Client: Which surface of the target does our binder cover? The target is a peptidoglycan binding-like domain-containing protein from Amycolatopsis, and the binder is a nanobody.

Target: MRRILVTAAVLTAGFGLAPATASADVSAAAATCNSVKKISLGNNYIRQPVNTNGAGRNCQLSYGDSGSAVTALQQALKLCNYKANIAADGDFGEQTLKALIYAQEKRGVDNDGIYGPITRGVLGWPAYNGNGFTGSCAKDV

Starting nanobody: QVQLQESGGGLVQAGGSLRLSCAASGNPVSSLTIGWYRQAPGKEREFVAAITSSGSLIYADSVKGRFTISRDNAKNTVYLQMNSLKPEDTAVYYCASLRGRYWGQGTQVTVSS

Here is the predicted structure of the unmutated complex.
């Protein structure tokens, strides 16, 4: 009969703002994905967001992030996750957020609009070779 | 309201095995994505493994091939079978749902060399 939530520290931002809160007892700063890794599938490869400072693929992207890791996520959403009508422009904006939430819902995971290891595991990923996108989508490895 | 309770931690020698349990109440585990996370002293909490409501299994690269996540819907429990344990697996292990909105208290795993 153990409580799962210790109320030692809760930050609340108030009414007019969505609070960015985490319990101090269980909070973790997830490393932001800041680059892209090619992962070999024999003659093909996929491109996935990574963090270059130790977290590897165990990293996050969310609204407001930018860069090549966001572009890789956008390409996956566009090509392999329900034909998302978004630009792969490297800016995690409202269109990318909506596309990610939709893919998360359809894949049966928490649809919070935050890319992380669980979402990586359920998305389809464009398979590339020397001629570019193969037209085929691979599962996470 | 979902409540999660970890158990099964302890002291084990390197190369040994432990099975952690995450017992849920308030919702069927079959309707949740449940993840395991761990935090070693002086380090950030990191993702270990997850099972989605649809049964997809996701592992961090550091544990692939050694850890297996599974679910028993009748017991409303998610398990983390940890084999070939290494000293670097020493941490407090947490199970969580909804990207950490519902967390357990944690269970200590200590791997001695």
């Amino acid at each position: 009969m153990r409580r799962i939530l210790v109320t030692a520290a809760v930050l609340t931002a108030g009414f007019g703002l969505a609070p960015a809160t985490a319990s101090a007892d269980v909070s973790a700063a997830a490393a932001t994905c800041n680059s892209v890794k090619k992962i070999s599938l024999g003659n093909n490869y996929i491109r996935q967001p990574v963090n270059t400072n130790g977290a590897g693929r165990n990293c996050q992207l969310s609204y407001g992030d930018s860069g090549s890791a966001v572009t890789a996520l956008q390409q996956a959403l566009k090509l392999c996750n329900y034909k998302a009508n978004i630009a792969a422009d490297g800016d995690f904006g409202e269109q990318t957020l909506k596309a990610l939430i939709y893919a998360q819902e359809k894949r049966g995971v928490d649809n919070d609009g935050i890319y992380g290891p669980i979402t990586r595991g359920v998305l389809g990923w464009p398979a590339y070779n020397g001629n570019g996108f193969t037209g085929s989508c691979a599962k996470d490895v | 309201q979902v409540q999660l309770q970890e158990s099964g931690g302890g002291l084990v020698q390197a190369g040994g095995s432990l099975r952690l349990s995450c017992a849920a109440s308030g919702n069927p585990v079959s309707s949740l994505t449940i993840g395991w996370y761990r935090q070693a002293p002086g380090k950030e909490r990191e993702f270990v493994a997850a099972i989605t409501s649809s049964g997809s299994l996701i592992y961090a690269d550091s544990v692939k091939g050694r850890f297996t996540i599974s679910r028993d819907n009748a017991k409303n429990t998610v398990y983390l079978q940890m084999n070939s344990l290494k000293p670097e697996d020493t941490a407090v292990y947490y199970c969580a749902s909804l990207r950490g909105r519902y967390w357990g208290q944690g269970t200590q795993v200590t791997v001695s060399s």

Consultant: It covers a helical patch that includes the target's P117, I118 and G121, with loops around R57 and D110 on either side. The nanobody meets it with both its CDR loops and its framework. Numbering runs sequentially along each chain, not by an antibody scheme. All the structures and outcomes here are computed, and none is measured.

Client: Say whether Y59K/R99P raises binding.

Consultant: It doesn't; predicted binding falls sharply, and the nanobody has no reliable placement. In the parent, our best design so far, Y59 in CDR2 grazes the target's R120. R99 in CDR3 forms a salt bridge with the target's D112, rests against I114 and hydrogen-bonds to D110 through its backbone. Proline lacks both the charge and the backbone NH, while lysine brings a positive charge near R120. Either could hurt.

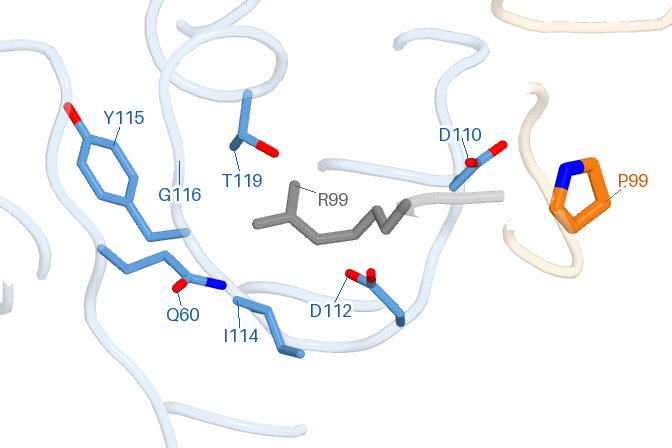
R99P near the target's D110, D112 and I114, with the old side chain gray, the new one orange and target residues blue. Each close-up shows one of several predicted models, with close polar atoms joined by dashes; a bond that most other predictions lack is treated as absent in the text.

Client: Does Y102M cost us anything in binding to the target?

Consultant: No cost; predicted binding holds. The nanobody shifts, but neither side chain at this CDR3 position keeps a steady contact, which probably explains the tolerance. The parent stays.

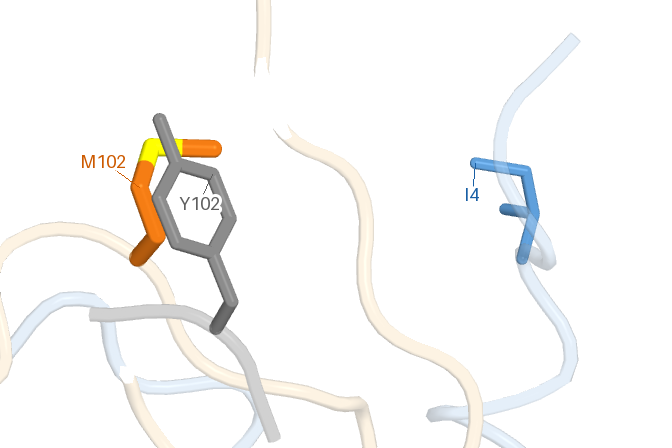
Y102M with the target's I4.

Client: Quick question: does Y59S make the binder bind the target better?

Consultant: No, modelled binding stays about the same, so we keep the parent. The pose moves, and serine brushes the target's R120 as tyrosine does. The aromatic ring seems dispensable.

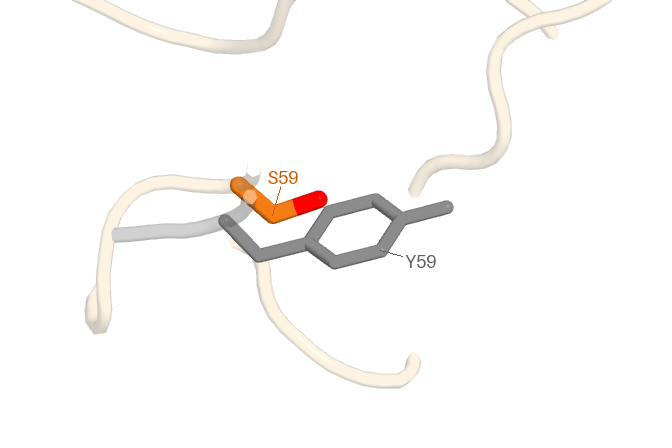
Y59S, with no target residue near enough to draw.

Client: Say whether S53I/I58L raises binding.

Consultant: It doesn't; the prediction is much worse, with no dependable pose. Both positions are in CDR2. The parent's S53 hydrogen-bonds to the backbone of the target's G108, and its I58 lies against I118 and G121. Isoleucine cannot supply serine's hydroxyl, and leucine branches at a different carbon from isoleucine, so either contact could suffer.

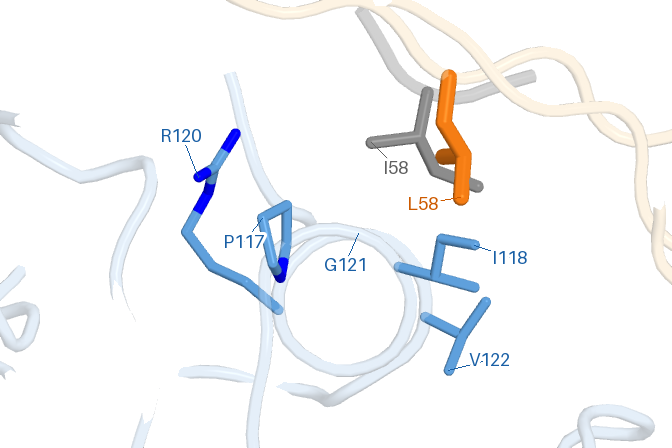
I58L beside the target's I118 and G121.

Client: Does T33Y/S53R cost us anything?

Consultant: Yes, a great deal of predicted binding is lost, and the placement becomes uncertain. The parent's T33, in CDR1, touches the target's I118, and S53 bonds to G108. Both replacements are far larger and may crowd this surface.

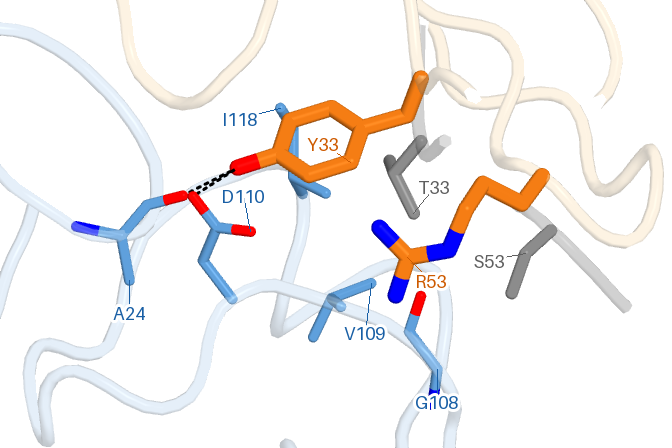
T33Y/S53R near the target's G108, V109, D110 and I118.

Client: Does T33N/T52S make it bind better?

Consultant: No, it is predicted to bind far worse, without a settled pose. The parent's threonines meet hydrophobic target residues: T33 meets I118, and T52 in CDR2 meets V109. Both substitutions remove a methyl group that could serve that packing, but this mutant cannot separate their effects.

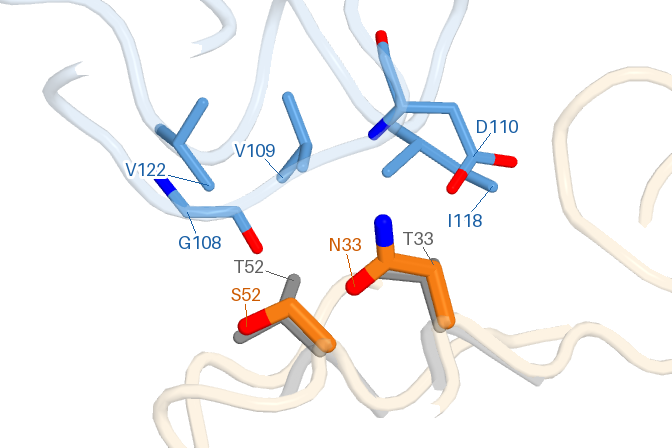
T33N/T52S near the target's V109, D110 and I118.

Client: Say whether L98Y/R99I raises binding.

Consultant: It doesn't; computed binding is flat, and the parent stays. In CDR3, L98 only skims the target's D110, whereas in the shifted pose Y98 leans on it and adds a backbone hydrogen bond. I99 keeps its own backbone bond to D110 but gives up arginine's contacts with D112 and I114. Gains and losses may cancel, or the salt bridge may matter little.

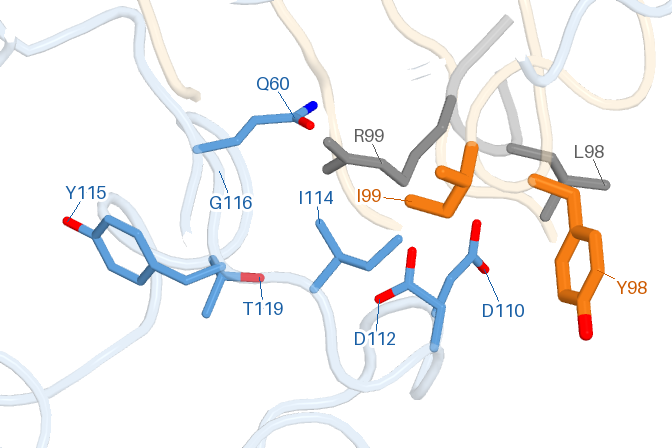
L98Y/R99I near the target's D110, D112 and I114.

Client: Does I58S cost us anything?

Consultant: Yes, predicted binding drops steeply, and no trustworthy pose remains. This single substitution puts a small polar side chain where isoleucine covers the target's I118 and G121. Glycine leaves the helix surface exposed, and serine is probably too short and polar to cover it.

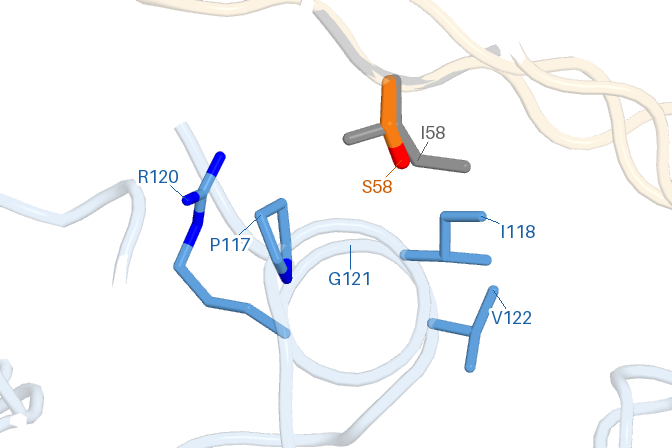
I58S facing the target's I118 and G121.

Client: Does A50P/I58V improve binding?

Consultant: No, it is expected to bind much worse, and its position is unresolved. The parent's A50, in CDR2, joins I58 against the target's I118. Valine shortens the reach of position 58, and proline may distort the strand at 50. Either could loosen that cluster.

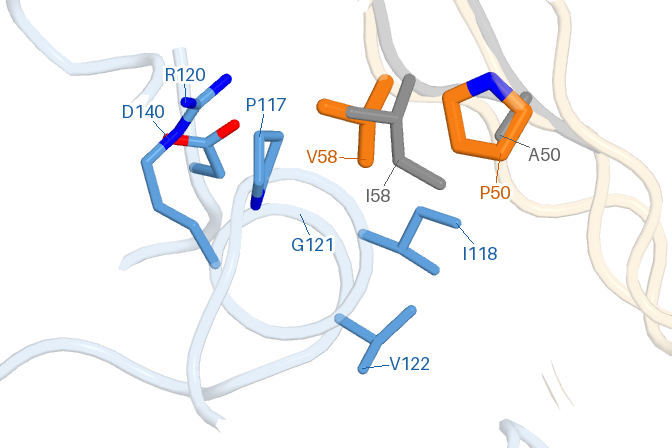
A50P/I58V near the target's P117, I118 and G121.

Client: Say whether L98N/R99W raises binding.

Consultant: It doesn't; modelled binding falls a long way, with no convincing pose. Asparagine replaces a leucine that hardly reaches the target's D110. Tryptophan replaces the arginine paired with D112, and its rigid ring may fit poorly there, though this pair alone cannot assign blame.

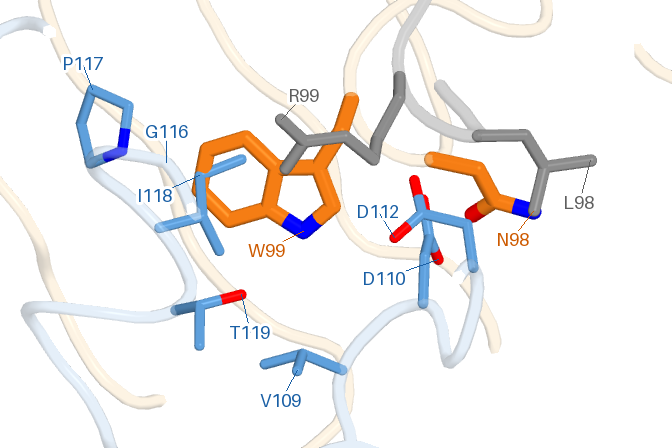
L98N/R99W near the target's D110, D112 and I118.

Client: Does I58W/Y59Q cost us anything?

Consultant: Yes, the predicted loss is large, and the placement is unreliable. The parent's Y59 has only a glancing contact with the target's R120 and tolerates serine. I therefore suspect tryptophan, which may be too bulky for isoleucine's place against I118 and G121.

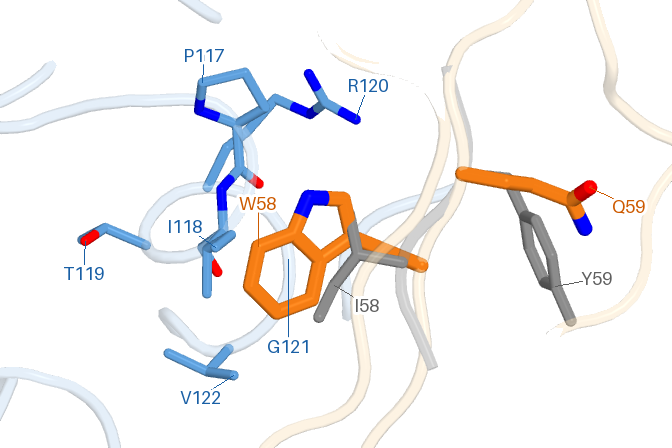
I58W/Y59Q near the target's I118, R120 and G121.

Client: Does L98N alone make it bind better?

Consultant: Yes, predicted binding goes up, and this mutant becomes the parent. Like leucine, asparagine only brushes the target's D110. The nanobody shifts, bringing its framework Y37 against the target's V26 while R99 loses its packing against D112. The local contacts don't explain the gain, but the result points to R99W as the trouble in the earlier pair.

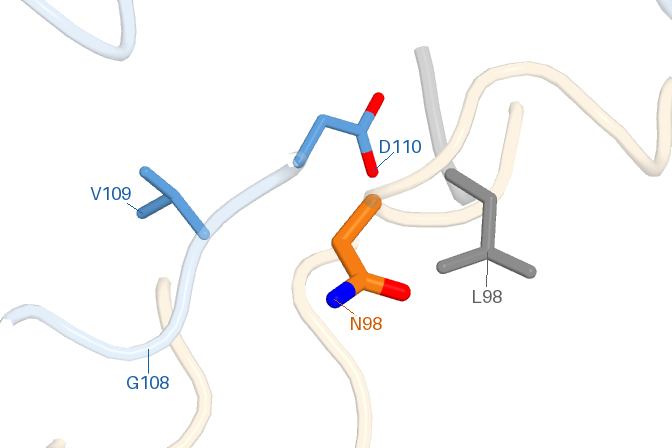
L98N near the target's G108, V109 and D110.

Client: Say whether T33N raises binding on this parent.

Consultant: It doesn't; it lowers predicted binding greatly and leaves the pose in doubt. Threonine contacts the target's I118, and in this setting the more polar asparagine apparently offers nothing to replace that. We keep L98N alone.

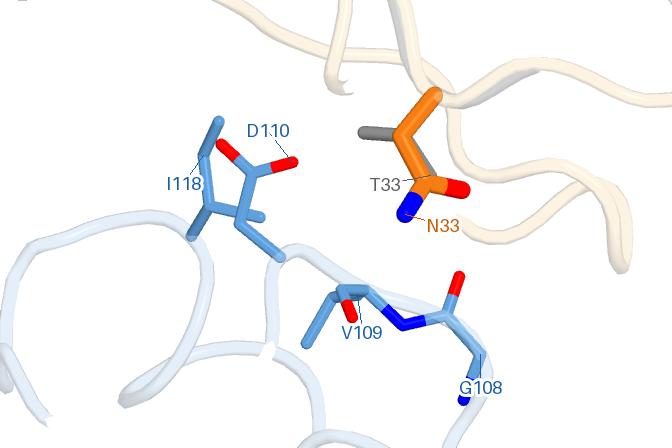
T33N near the target's V109, D110 and I118.

Client: Does Y59F/N98S cost us anything?

Consultant: No, it gains a great deal of predicted binding, and both substitutions carry forward. Position 59 loses a hydroxyl and still skims the target's R120. Position 98 gets smaller and still skims D110. The pose shifts, but these faint contacts don't account for the gain, and neither substitution can take the credit alone.

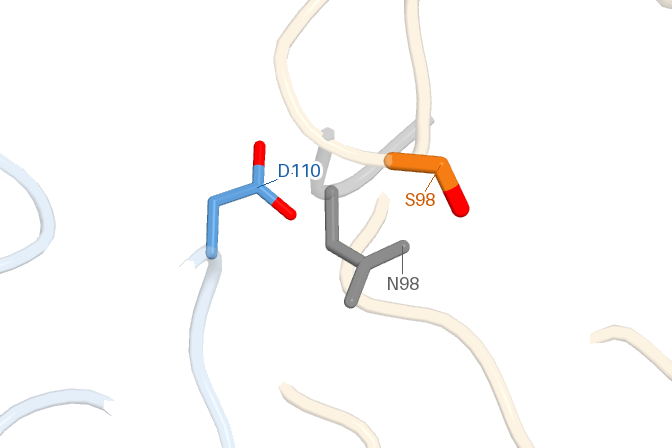
N98S beside the target's D110.

Client: Does T33N/S56V make it bind better?

Consultant: Yes, modelled binding goes up, giving us a new parent. N33 trades threonine's contact with the target's I118 for a hydrogen bond to D110. In CDR2, S56 has no lasting contact, while V56 reaches the target's V122, a good hydrophobic match. The shifted pose also restores the nanobody's I58 to I118. Since T33N hurts on the previous parent, its fit here probably depends on V56, F59 or S98.

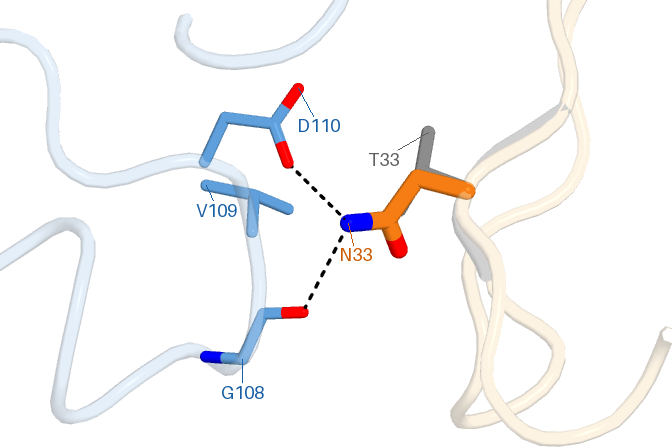
T33N near the target's G108, V109 and D110.

Client: Say whether N33V/R101M raises binding.

Consultant: It doesn't; predicted binding is far lower. Valine touches the target's V109 and I118 but cannot make asparagine's hydrogen bond to D110. In CDR3, R101 grazes the target's T21 and A22, and methionine grazes T21 and S23. The pose moves and the nanobody's I58 leaves I118. Those lost contacts may explain the drop, though R101M could contribute.

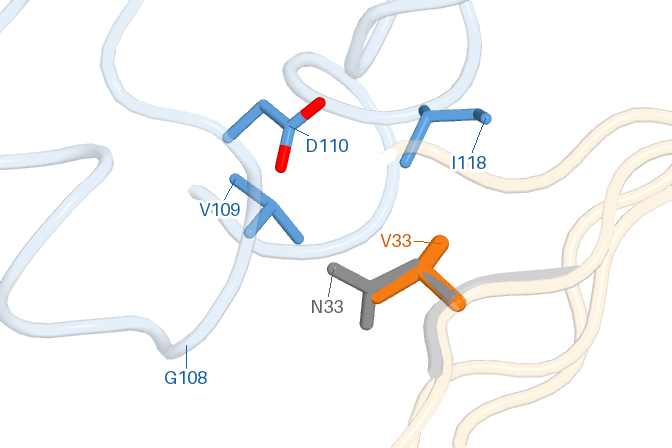
N33V among the target's V109, D110 and I118.

Client: Does L57T/S98L cost us anything?

Consultant: Yes, predicted binding is lost. Neither leucine nor threonine at 57, in CDR2, holds a steady contact. In the shifted pose, L98 presses against the target's D110 and I118, where serine only brushes D110. More contact need not help: leucine may sit poorly beside the carboxylate. That agrees with the gain from L98N, although L57T is not tested separately.

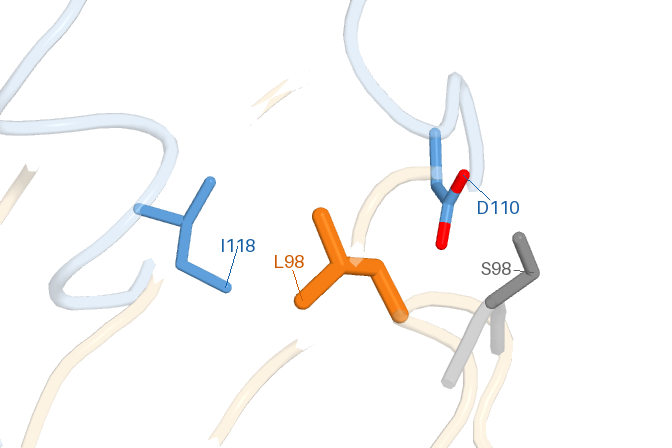
S98L beside the target's D110 and I118.

Client: Does N33D/G100H make it bind better?

Consultant: No, it is predicted to bind much worse. D33 touches the target's V109 and hydrogen-bonds to the backbone of D110, but it puts a negative charge next to that acidic residue, where asparagine is neutral. In CDR3, H100 loses glycine's light contacts with the target's T21, A22 and S23. As the pose shifts, the framework's W103 finds the target's V26, while its F47 leaves I118. Repulsion is a plausible cause, but histidine may share the blame.

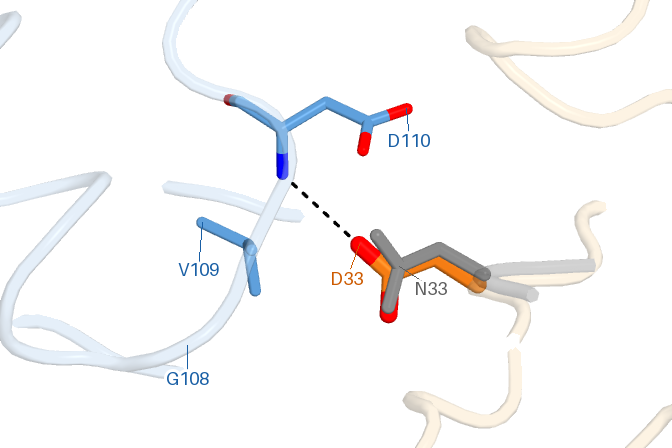
N33D near the target's V109 and D110.

Client: Which design comes out best overall?

Consultant: The one carrying T33N/S56V/Y59F/L98S. It is predicted to bind far better than the start, and its interface is modelled with confidence.

Final nanobody: QVQLQESGGGLVQAGGSLRLSCAASGNPVSSLNIGWYRQAPGKEREFVAAITSSGVLIFADSVKGRFTISRDNAKNTVYLQMNSLKPEDTAVYYCASSRGRYWGQGTQVTVSS

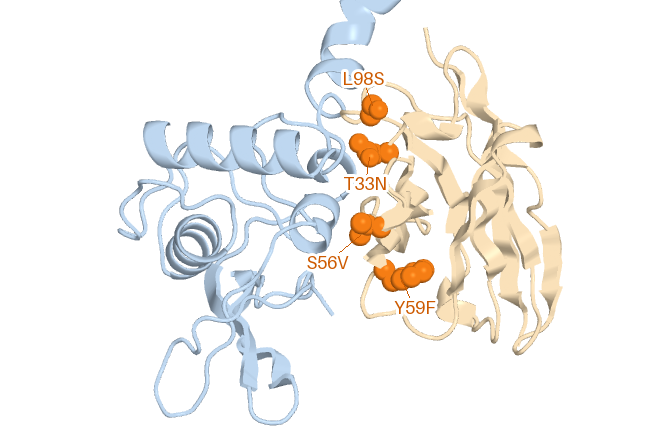
The final complex, with the target pale blue, the nanobody pale orange and side chains that differ from the start as orange spheres.

Client: So what does this target want from a binder?

Consultant: The predictions favor hydrophobic cover for its helical patch. The nanobody's F47, A50 and I58 gather around the target's I118, with V56 against V122 and T52 against V109. Keep isoleucine at 58, since every mutant that replaces it fares much worse.

Around the target's D110, they favor neutral hydrogen bonding, from N33 and the backbone of R99, with a small polar residue at 98. N33 is favored only alongside the other final substitutions.

At the edges, the nanobody's D61 pairs with the target's R57, F47 and K64 hydrogen-bond to N58 and V141, and Y37 and W103 meet A24 and S27. None of these nanobody positions is varied, so their importance is untested.

The predictions argue against an acid or a large ring at 33, bulk at 53, proline at 50 or 99, and tryptophan at 99. Those warnings come from paired substitutions, so treat them as provisional.